The target was a Stenotrophomonas protein containing a lysozyme inhibitor LprI-like N-terminal domain. The site considered here was a mostly helical surface that mixed hydrophobic side chains with polar and charged ones.

Target sequence: MSRFVLLSAPLLLGLALPSLAQQPACNVDGSQLEMNQCAFEDLGRADAELNTAYKQILGSMKGQPVAAERLKTAQRLWVQLRDADLAAQFPLAEGQSAQVEYGSIYLLEYATAQAELTRQRTAYLRAHFLADVSR

Starting minibinder: DDDDDDDDDDEELYEELFFLIFQIYQAYNDFYYEDDDESREEFLEILQENAEAIMDILVKLAQ

A model of the two together, with the target as the first chain:
């Protein structure tokens, strides 16, 4: 019954973002810290786009429990694949620190790669479940 | 005074802070789509552990 935990993630990012938003917009050509912030904000937008598409498709499947269940299964598997692909791109042995192994560029590159994978998934979902422009 | 050390140490602390926040974000994102007890428990564990580390960093930055 308590679904408000799922609403907390945007609020956590929002709490951090208001503190930073009292400064100029994130600087894509700035310091490493500023570029990391831009990558985080971009990933947040990519995730919001995916979540919007995913919820819209599930909503169109009311009365179609098999279709909805198959989509939920596919999305869970995709999340696992996404994380595995990122782990393959940025391998870490158990107990290793990403900062020690990759330095300050790690968060920028990881978040950028994740945003790209996320947008590819959104495009797939839209093309196959929301594309009413074609047939 | 300690002004000479602030630039390098603070930058490293901010980078660590971003890593800890990103780990929480990722765990929540995984829980959102997995939507099961196992992923929820993993998210809560990471949140608790990283919140302690975040507090330690914030104390250092306030000094």
């Amino acid at each position: 019954m308590s679904r408000f935990v799922l609403l907390s993630a945007p609020l956590l990012l929002g709490l951090a973002l208001p503190s930073l938003a009292q400064q100029p917009a994130c600087n894509v050509d700035g310091s490493q810290l500023e570029m990391n912030q831009c990558a985080f904000e971009d990933l947040g937008r990519a995730d919001a786009e995916l979540n919007t598409a995913y919820k819209q498709i599930l909503g169109s499947m009311k009365g179609q429990p098999v279709a909805a269940e198959r989509l939920k299964t596919a999305q869970r598997l995709w999340v696992q694949l996404r994380d595995a692909d990122l782990a393959a791109q940025f391998p870490l042995a158990e107990g290793q620190s990403a900062q020690v192994e990759y330095g300050s560029i790690y968060l920028l590159e990881y978040a950028t790669a994740q945003a790209e994978l996320t947008r590819q998934r959104t495009a797939y979902l839209r093309a196959h479940f929301l594309a009413d422009v074609s047939r | 005074d300690d002004d000479d050390d602030d630039d390098d140490d603070d930058e490293e602390l901010y980078e660590e802070l971003f890593f800890l926040i990103f780990q929480i974000y990722q765990a929540y994102n995984d829980f959102y789509y997995e939507d099961d007890d196992e992923s929820r428990e993993e998210f809560l564990e990471i949140l608790q552990e990283n919140a302690e580390a975040i507090m330690d960093i914030l104390v250092k930055l306030a000094q």

All structures and binding outcomes were predicted from models of the complex, and none was measured. Each trial was compared with the template, the best design up to that point. The first template was the starting minibinder, which could not be placed reliably on the target.

## Trial 1: I21V and D30S

I21V and D30S left computed binding essentially unchanged. Both mutations shortened side chains on the binder's first helix, and D30S also removed a negative charge. The binder still lacked a dependable pose, so there were no contacts to interpret, and the template stayed.

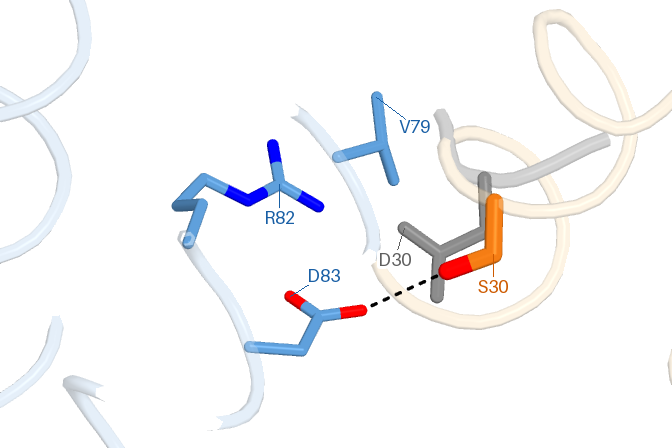
D30S with target Val79, Arg82 and Asp83, showing the old side chain in gray, the new one in orange and target residues in blue. Throughout, dashed lines are the polar contacts of just the one model drawn; some don't hold up in repeat predictions, and the text doesn't count them.

## Trial 2: F22H and Y32N

F22H with Y32N produced no clear predicted gain or loss. Two first-helix aromatics became smaller and more polar, but with neither design reliably docked, this said little about either position. The pair was dropped.

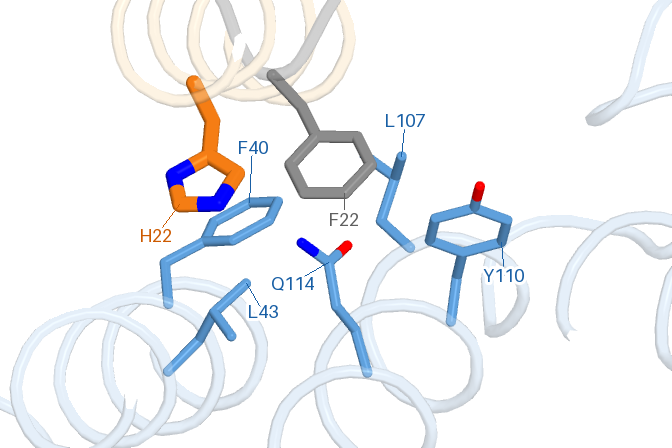
F22H with target Phe40, Leu43, Leu107, Tyr110 and Gln114.

## Trial 3: D30K and E34M

D30K and E34M gave a large predicted gain. The binder now settled into a defined pose, with its Met34 against target Arg76, Val79 and Gln80, and its Lys30 grazing target Val79 and Asp83.

Methionine could plausibly cover valine and the hydrocarbon parts of its neighbors better than glutamate, while lysine may have relieved repulsion from Asp83. Their separate contributions were unknown, and both entered the template.

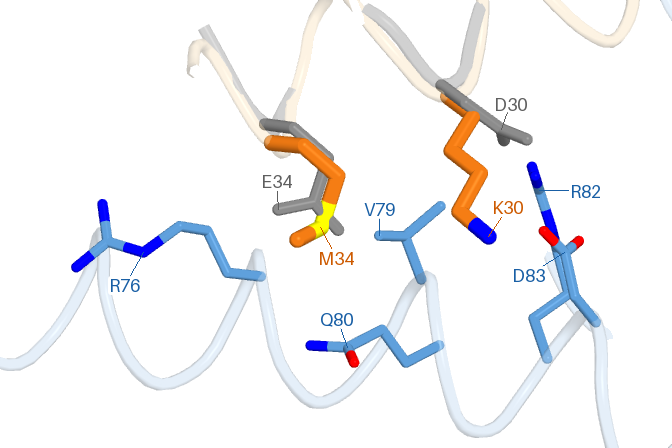
E34M and D30K with target Arg76, Val79, Gln80, Arg82 and Asp83.

## Trial 4: Y32F and L58I

Computed binding went down with Y32F and L58I. The binder's Tyr32 had hydrogen-bonded to target Asn51 and Lys55. Phenylalanine rested against both but lacked the hydroxyl for those bonds, and the pose moved. Position 58, on the binder's second helix, made no lasting target contact in either form, so the missing hydroxyl was the likelier cause. Neither mutation was kept.

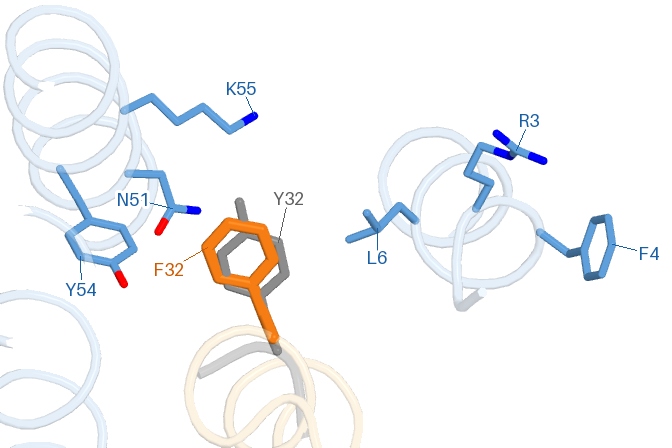
Y32F with target Asn51, Tyr54 and Lys55.

## Trial 5: Y14L and Y32D

Y14L and Y32D were expected to hurt binding. Binder Leu14 retained tyrosine's contact with target Leu33. Binder Asp32, however, gave up the hydrogen bonds to target Asn51 and Lys55 for a salt bridge to target Arg3. That ion pair apparently did not make up for the changes, and the template stood.

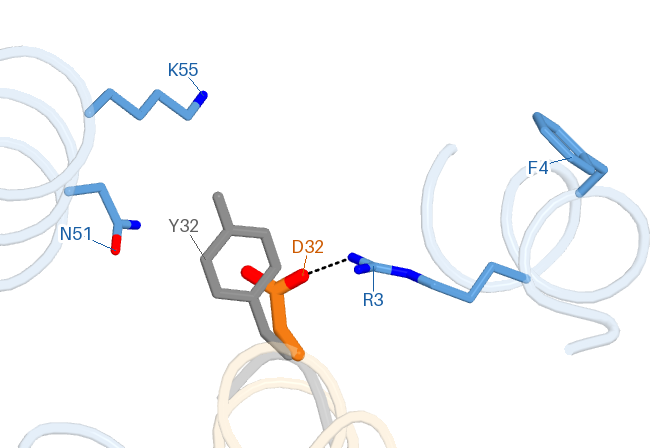
Y32D with target Arg3, Asn51 and Lys55.

## Trial 6: E15Q and M34I

E15Q and M34I brought a large predicted loss and were discarded. Binder Glu15 had lain against target Leu33, whereas glutamine only brushed it and nearby residues. Binder Ile34 kept target Arg76 but lost Val79 and Gln80, perhaps because a branched side chain lacked methionine's reach.

As the pose shifted, binder Phe19 left target Gln99. Binder Tyr25 and Lys30 gained packing on target Asp47 and Val79, respectively, apparently too little to compensate.

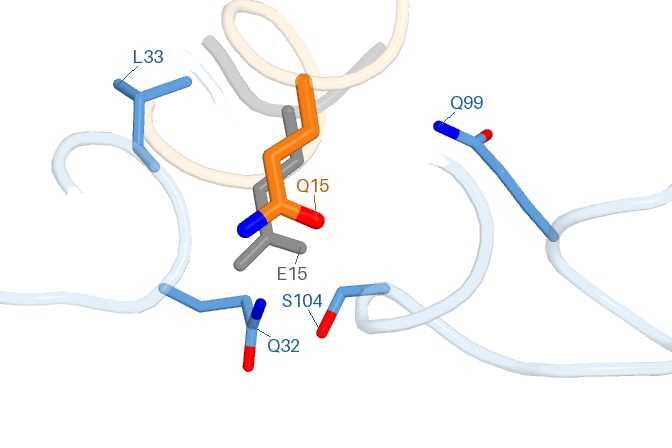
E15Q with target Gln32, Leu33, Gln99 and Ser104.

## Trial 7: Y14M and F22I

Y14M and F22I were predicted to destabilize the complex greatly. The binder's Phe22 had spanned target Phe40, Leu107 and Tyr110, a hydrophobic patch well suited to a broad ring. Isoleucine reached only Phe40, and binder Met14 made just glancing contact with target Leu33.

The binder repositioned, its Tyr33 taking over from Tyr32 in hydrogen-bonding to target Asn51. Thinner packing probably explained the loss, and the template was retained.

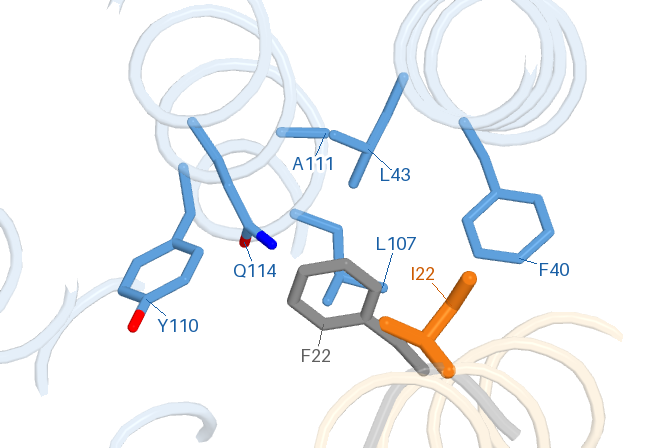
F22I with target Phe40, Leu107, Tyr110 and Ala111.

## Trial 8: E16R and I21R

With E16R and I21R, computed binding held about level. Binder position 16 lost a faint contact with target Gln99, while position 21 traded packing on target Leu13 for packing and a hydrogen bond with target Gln23. The pose adjusted, bringing binder Phe18 onto target Asn36. These exchanges may have balanced out, and neither arginine was adopted.

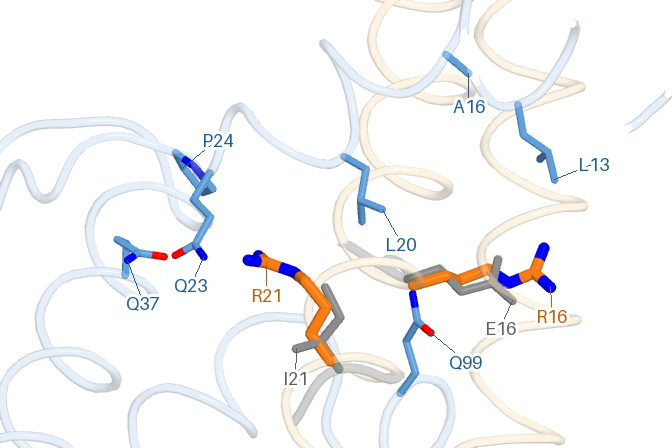
I21R and E16R with target Leu13, Gln23 and Gln99.

## Trial 9: Y25V and L58V

A predicted loss followed Y25V and L58V. The binder's Tyr25 had packed against target Ala9 and Leu43 and hydrogen-bonded to target Asp47. Valine, short and without a hydroxyl, did neither. Binder position 58 again stayed clear of the target, which pointed to the lost tyrosine. The pair was set aside.

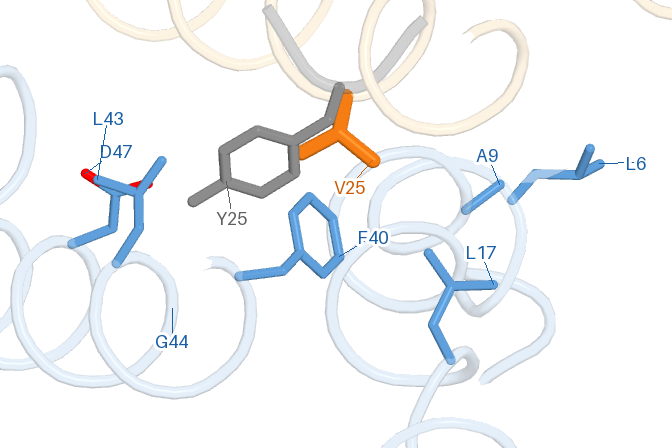
Y25V with target Ala9, Leu43 and Asp47.

## Trial 10: F22I and Y33E

Computed binding fell sharply with F22I and Y33E, and the binder could no longer be placed reliably. In the template, binder Tyr33 had nestled among target Leu50, Tyr54, Gln75 and Val79, largely nonpolar surroundings that would suit glutamate poorly. Because F22I had already accompanied a large predicted loss, Y33E could not be blamed alone. Neither was kept.

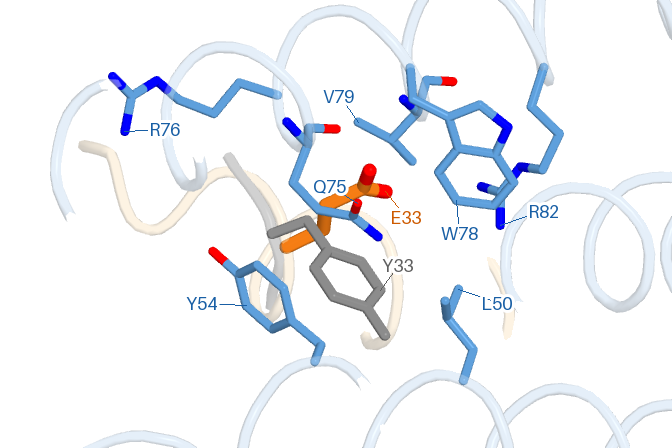
Y33E laid onto the earlier design's pose, with target Leu50, Tyr54, Gln75 and Val79.

## Trial 11: I21V and Y25T

I21V and Y25T were expected to hurt binding severely. Binder Val21 preserved the contact with target Leu13, but binder Thr25 merely skimmed target Phe40. Threonine's hydroxyl presumably sat too near the backbone to replace tyrosine's bond to target Asp47. The contacts did not explain why the predicted loss exceeded that seen with Y25V. The template remained.

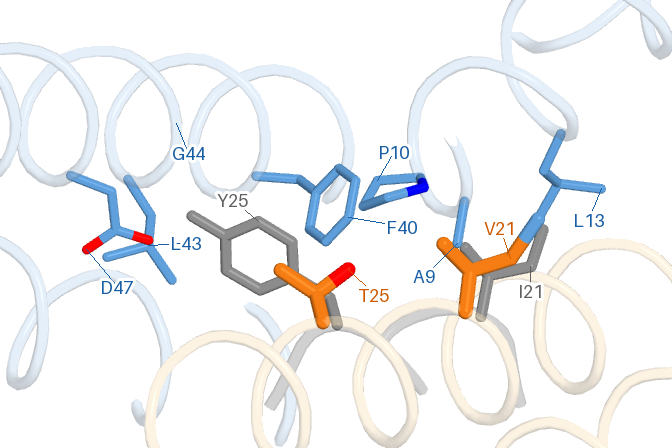
Y25T and I21V with target Leu13, Phe40, Leu43 and Asp47.

## Trial 12: E11Y and Y25S

E11Y and Y25S lowered computed binding and were not adopted. Binder Tyr11 lay on target Leu33, as glutamate had, while binder Ser25 had no persistent contact. Valine, threonine and serine had now all accompanied predicted losses at position 25, suggesting that it needed length and bulk as well as any hydroxyl.

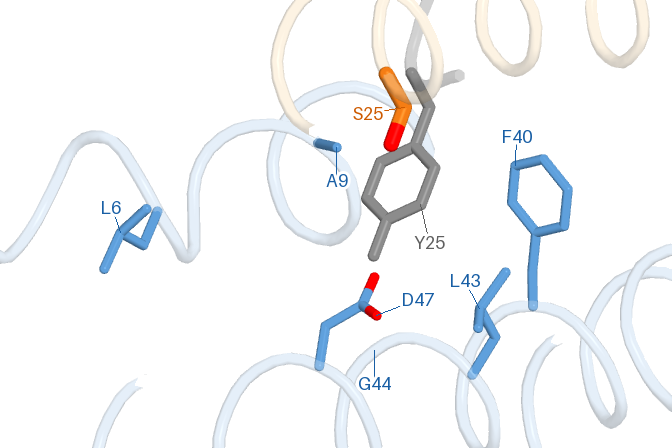
Y25S with target Ala9, Leu43 and Asp47.

## Trial 13: F18L and N29T

F18L and N29T were predicted to stabilize the complex. Binder Phe18 had touched target Leu13, Leu17, Leu33 and Gln37. Leucine kept Leu33 and Gln37 and added target Asn36, Phe40 and Leu107, while binder Ile21 also came against Phe40. Binder Thr29 preserved asparagine's hydrogen bond to target Arg82.

A closer fit around Phe40 was the likeliest explanation, although neither mutation was tested alone. Both joined the template.

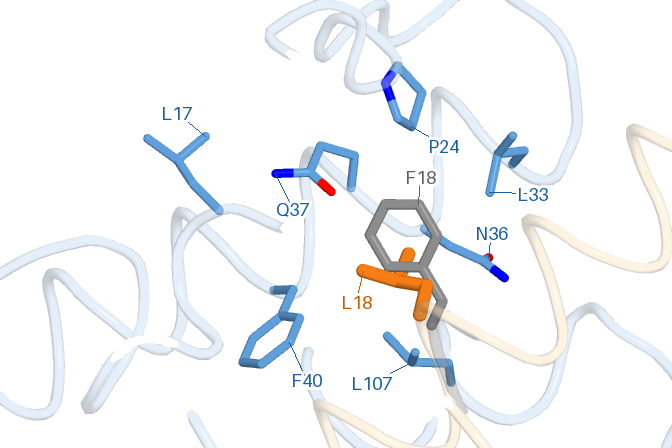
F18L with target Leu17, Leu33, Asn36, Gln37, Phe40 and Leu107.

## Trial 14: E15L and Y33W

Computed binding went up with E15L and Y33W. Binder Leu15 offered target Leu33 a nonpolar partner and also met target Gln32 and Ser104. Binder Trp33 retained tyrosine's contacts with target Leu50, Tyr54, Gln75 and Val79, and its larger ring reached Asn51 too.

The added packing at either position may have outweighed the loss of binder Leu18's contact with target Leu33 and binder Thr29's bond to target Arg82. Both mutations were carried forward.

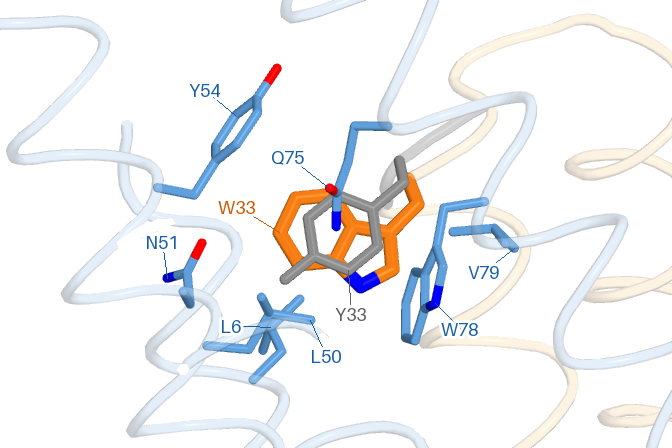
Y33W with target Leu50, Asn51, Tyr54, Gln75 and Val79.

## Trial 15: Y14F and I21P

Y14F and I21P led to a large predicted loss. The pose changed, moving binder position 14 from target Leu33 to Gly44, Asp47 and Ala48. Binder Pro21 lost isoleucine's contact with target Phe40, and binder Leu15 and Leu18 gave up part of their packing.

Proline cannot donate a backbone hydrogen bond, so it may have distorted the helix carrying the interface. The template was left unchanged.

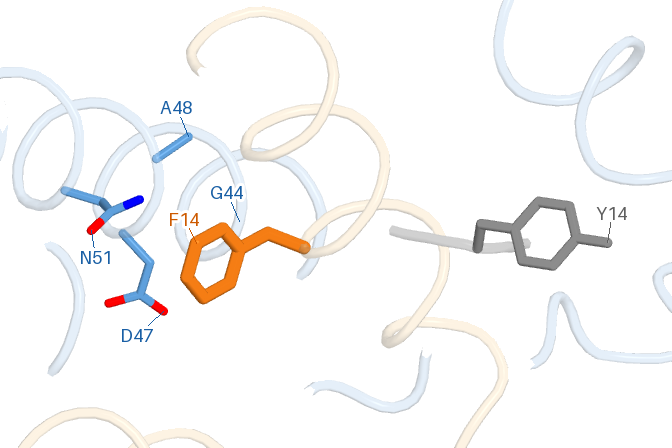
Y14F with target Gly44, Asp47, Ala48 and Asn51, with the old binder laid onto the new pose.

## Trial 16: F22L and M34Q

F22L and M34Q were expected to hurt binding. Binder Leu22 held target Phe40 and Leu107 but missed Tyr110 and Ala111, which phenylalanine had reached. Binder Gln34 still packed on target Val79 and Gln80 and hydrogen-bonded to the backbone of target Arg76.

Binder Lys30 lost its packing on target Val79 and its salt bridge to Asp83, and binder Gln26 switched its hydrogen bond from target Gln114 to Asp83. The new polar contacts apparently did not repay these losses, and the pair was dropped.

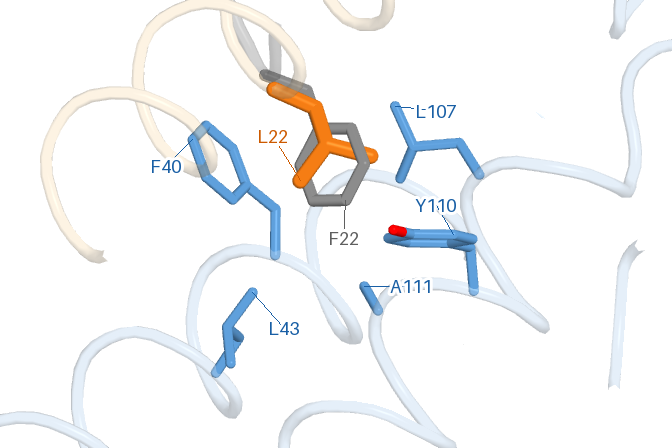
F22L with target Phe40, Leu107, Tyr110 and Ala111.

## What the predictions favored

The best design came from trial 14 and carried E15L, F18L, N29T, D30K, Y33W and E34M. It had a confidently modeled interface and a large predicted gain over the start.

Final minibinder: DDDDDDDDDDEELYLELLFLIFQIYQAYTKFYWMDDDESREEFLEILQENAEAIMDILVKLAQ

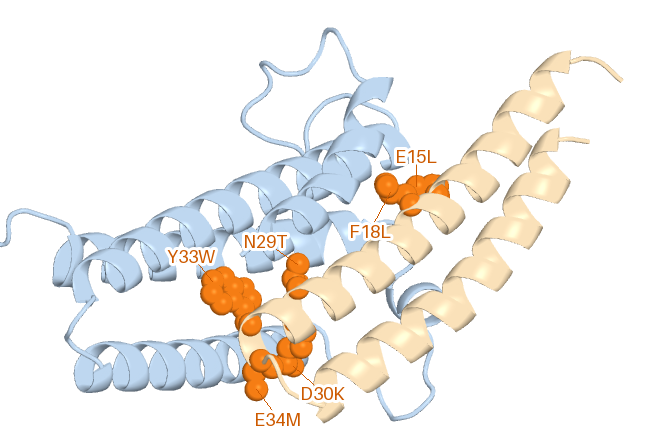
The final complex, with the target in pale blue, the binder in pale orange and side chains that differ from the start as orange spheres.

The predictions favored a continuous helix with hydrophobic side chains along its contact face. At one end, binder Tyr14 and Leu15 covered target Leu33, and binder Phe19 met target Ala98, Gln99 and Tyr106. In the middle, binder Leu18, Ile21 and Phe22 gathered around target Phe40, with the ring at 22 extending to Leu107, Tyr110 and Ala111. At the other end, the models favored a large aromatic at 33, between target Leu50, Tyr54 and Val79, and a long, flexible methionine at 34.

The favored polar groups had specific partners: binder Tyr25 with target Asp47, Gln26 with Gln114, Lys30 with Asp83, and Tyr32 with Asn51.

Once the binder had a pose, predicted losses accompanied smaller side chains at 22 or 25, replacement of Tyr32 or Met34, glutamate at 33 and proline at 21. Since mutations always came in pairs, these preferences remained inferences, best supported at positions 22, 25 and 32, where different pairings agreed.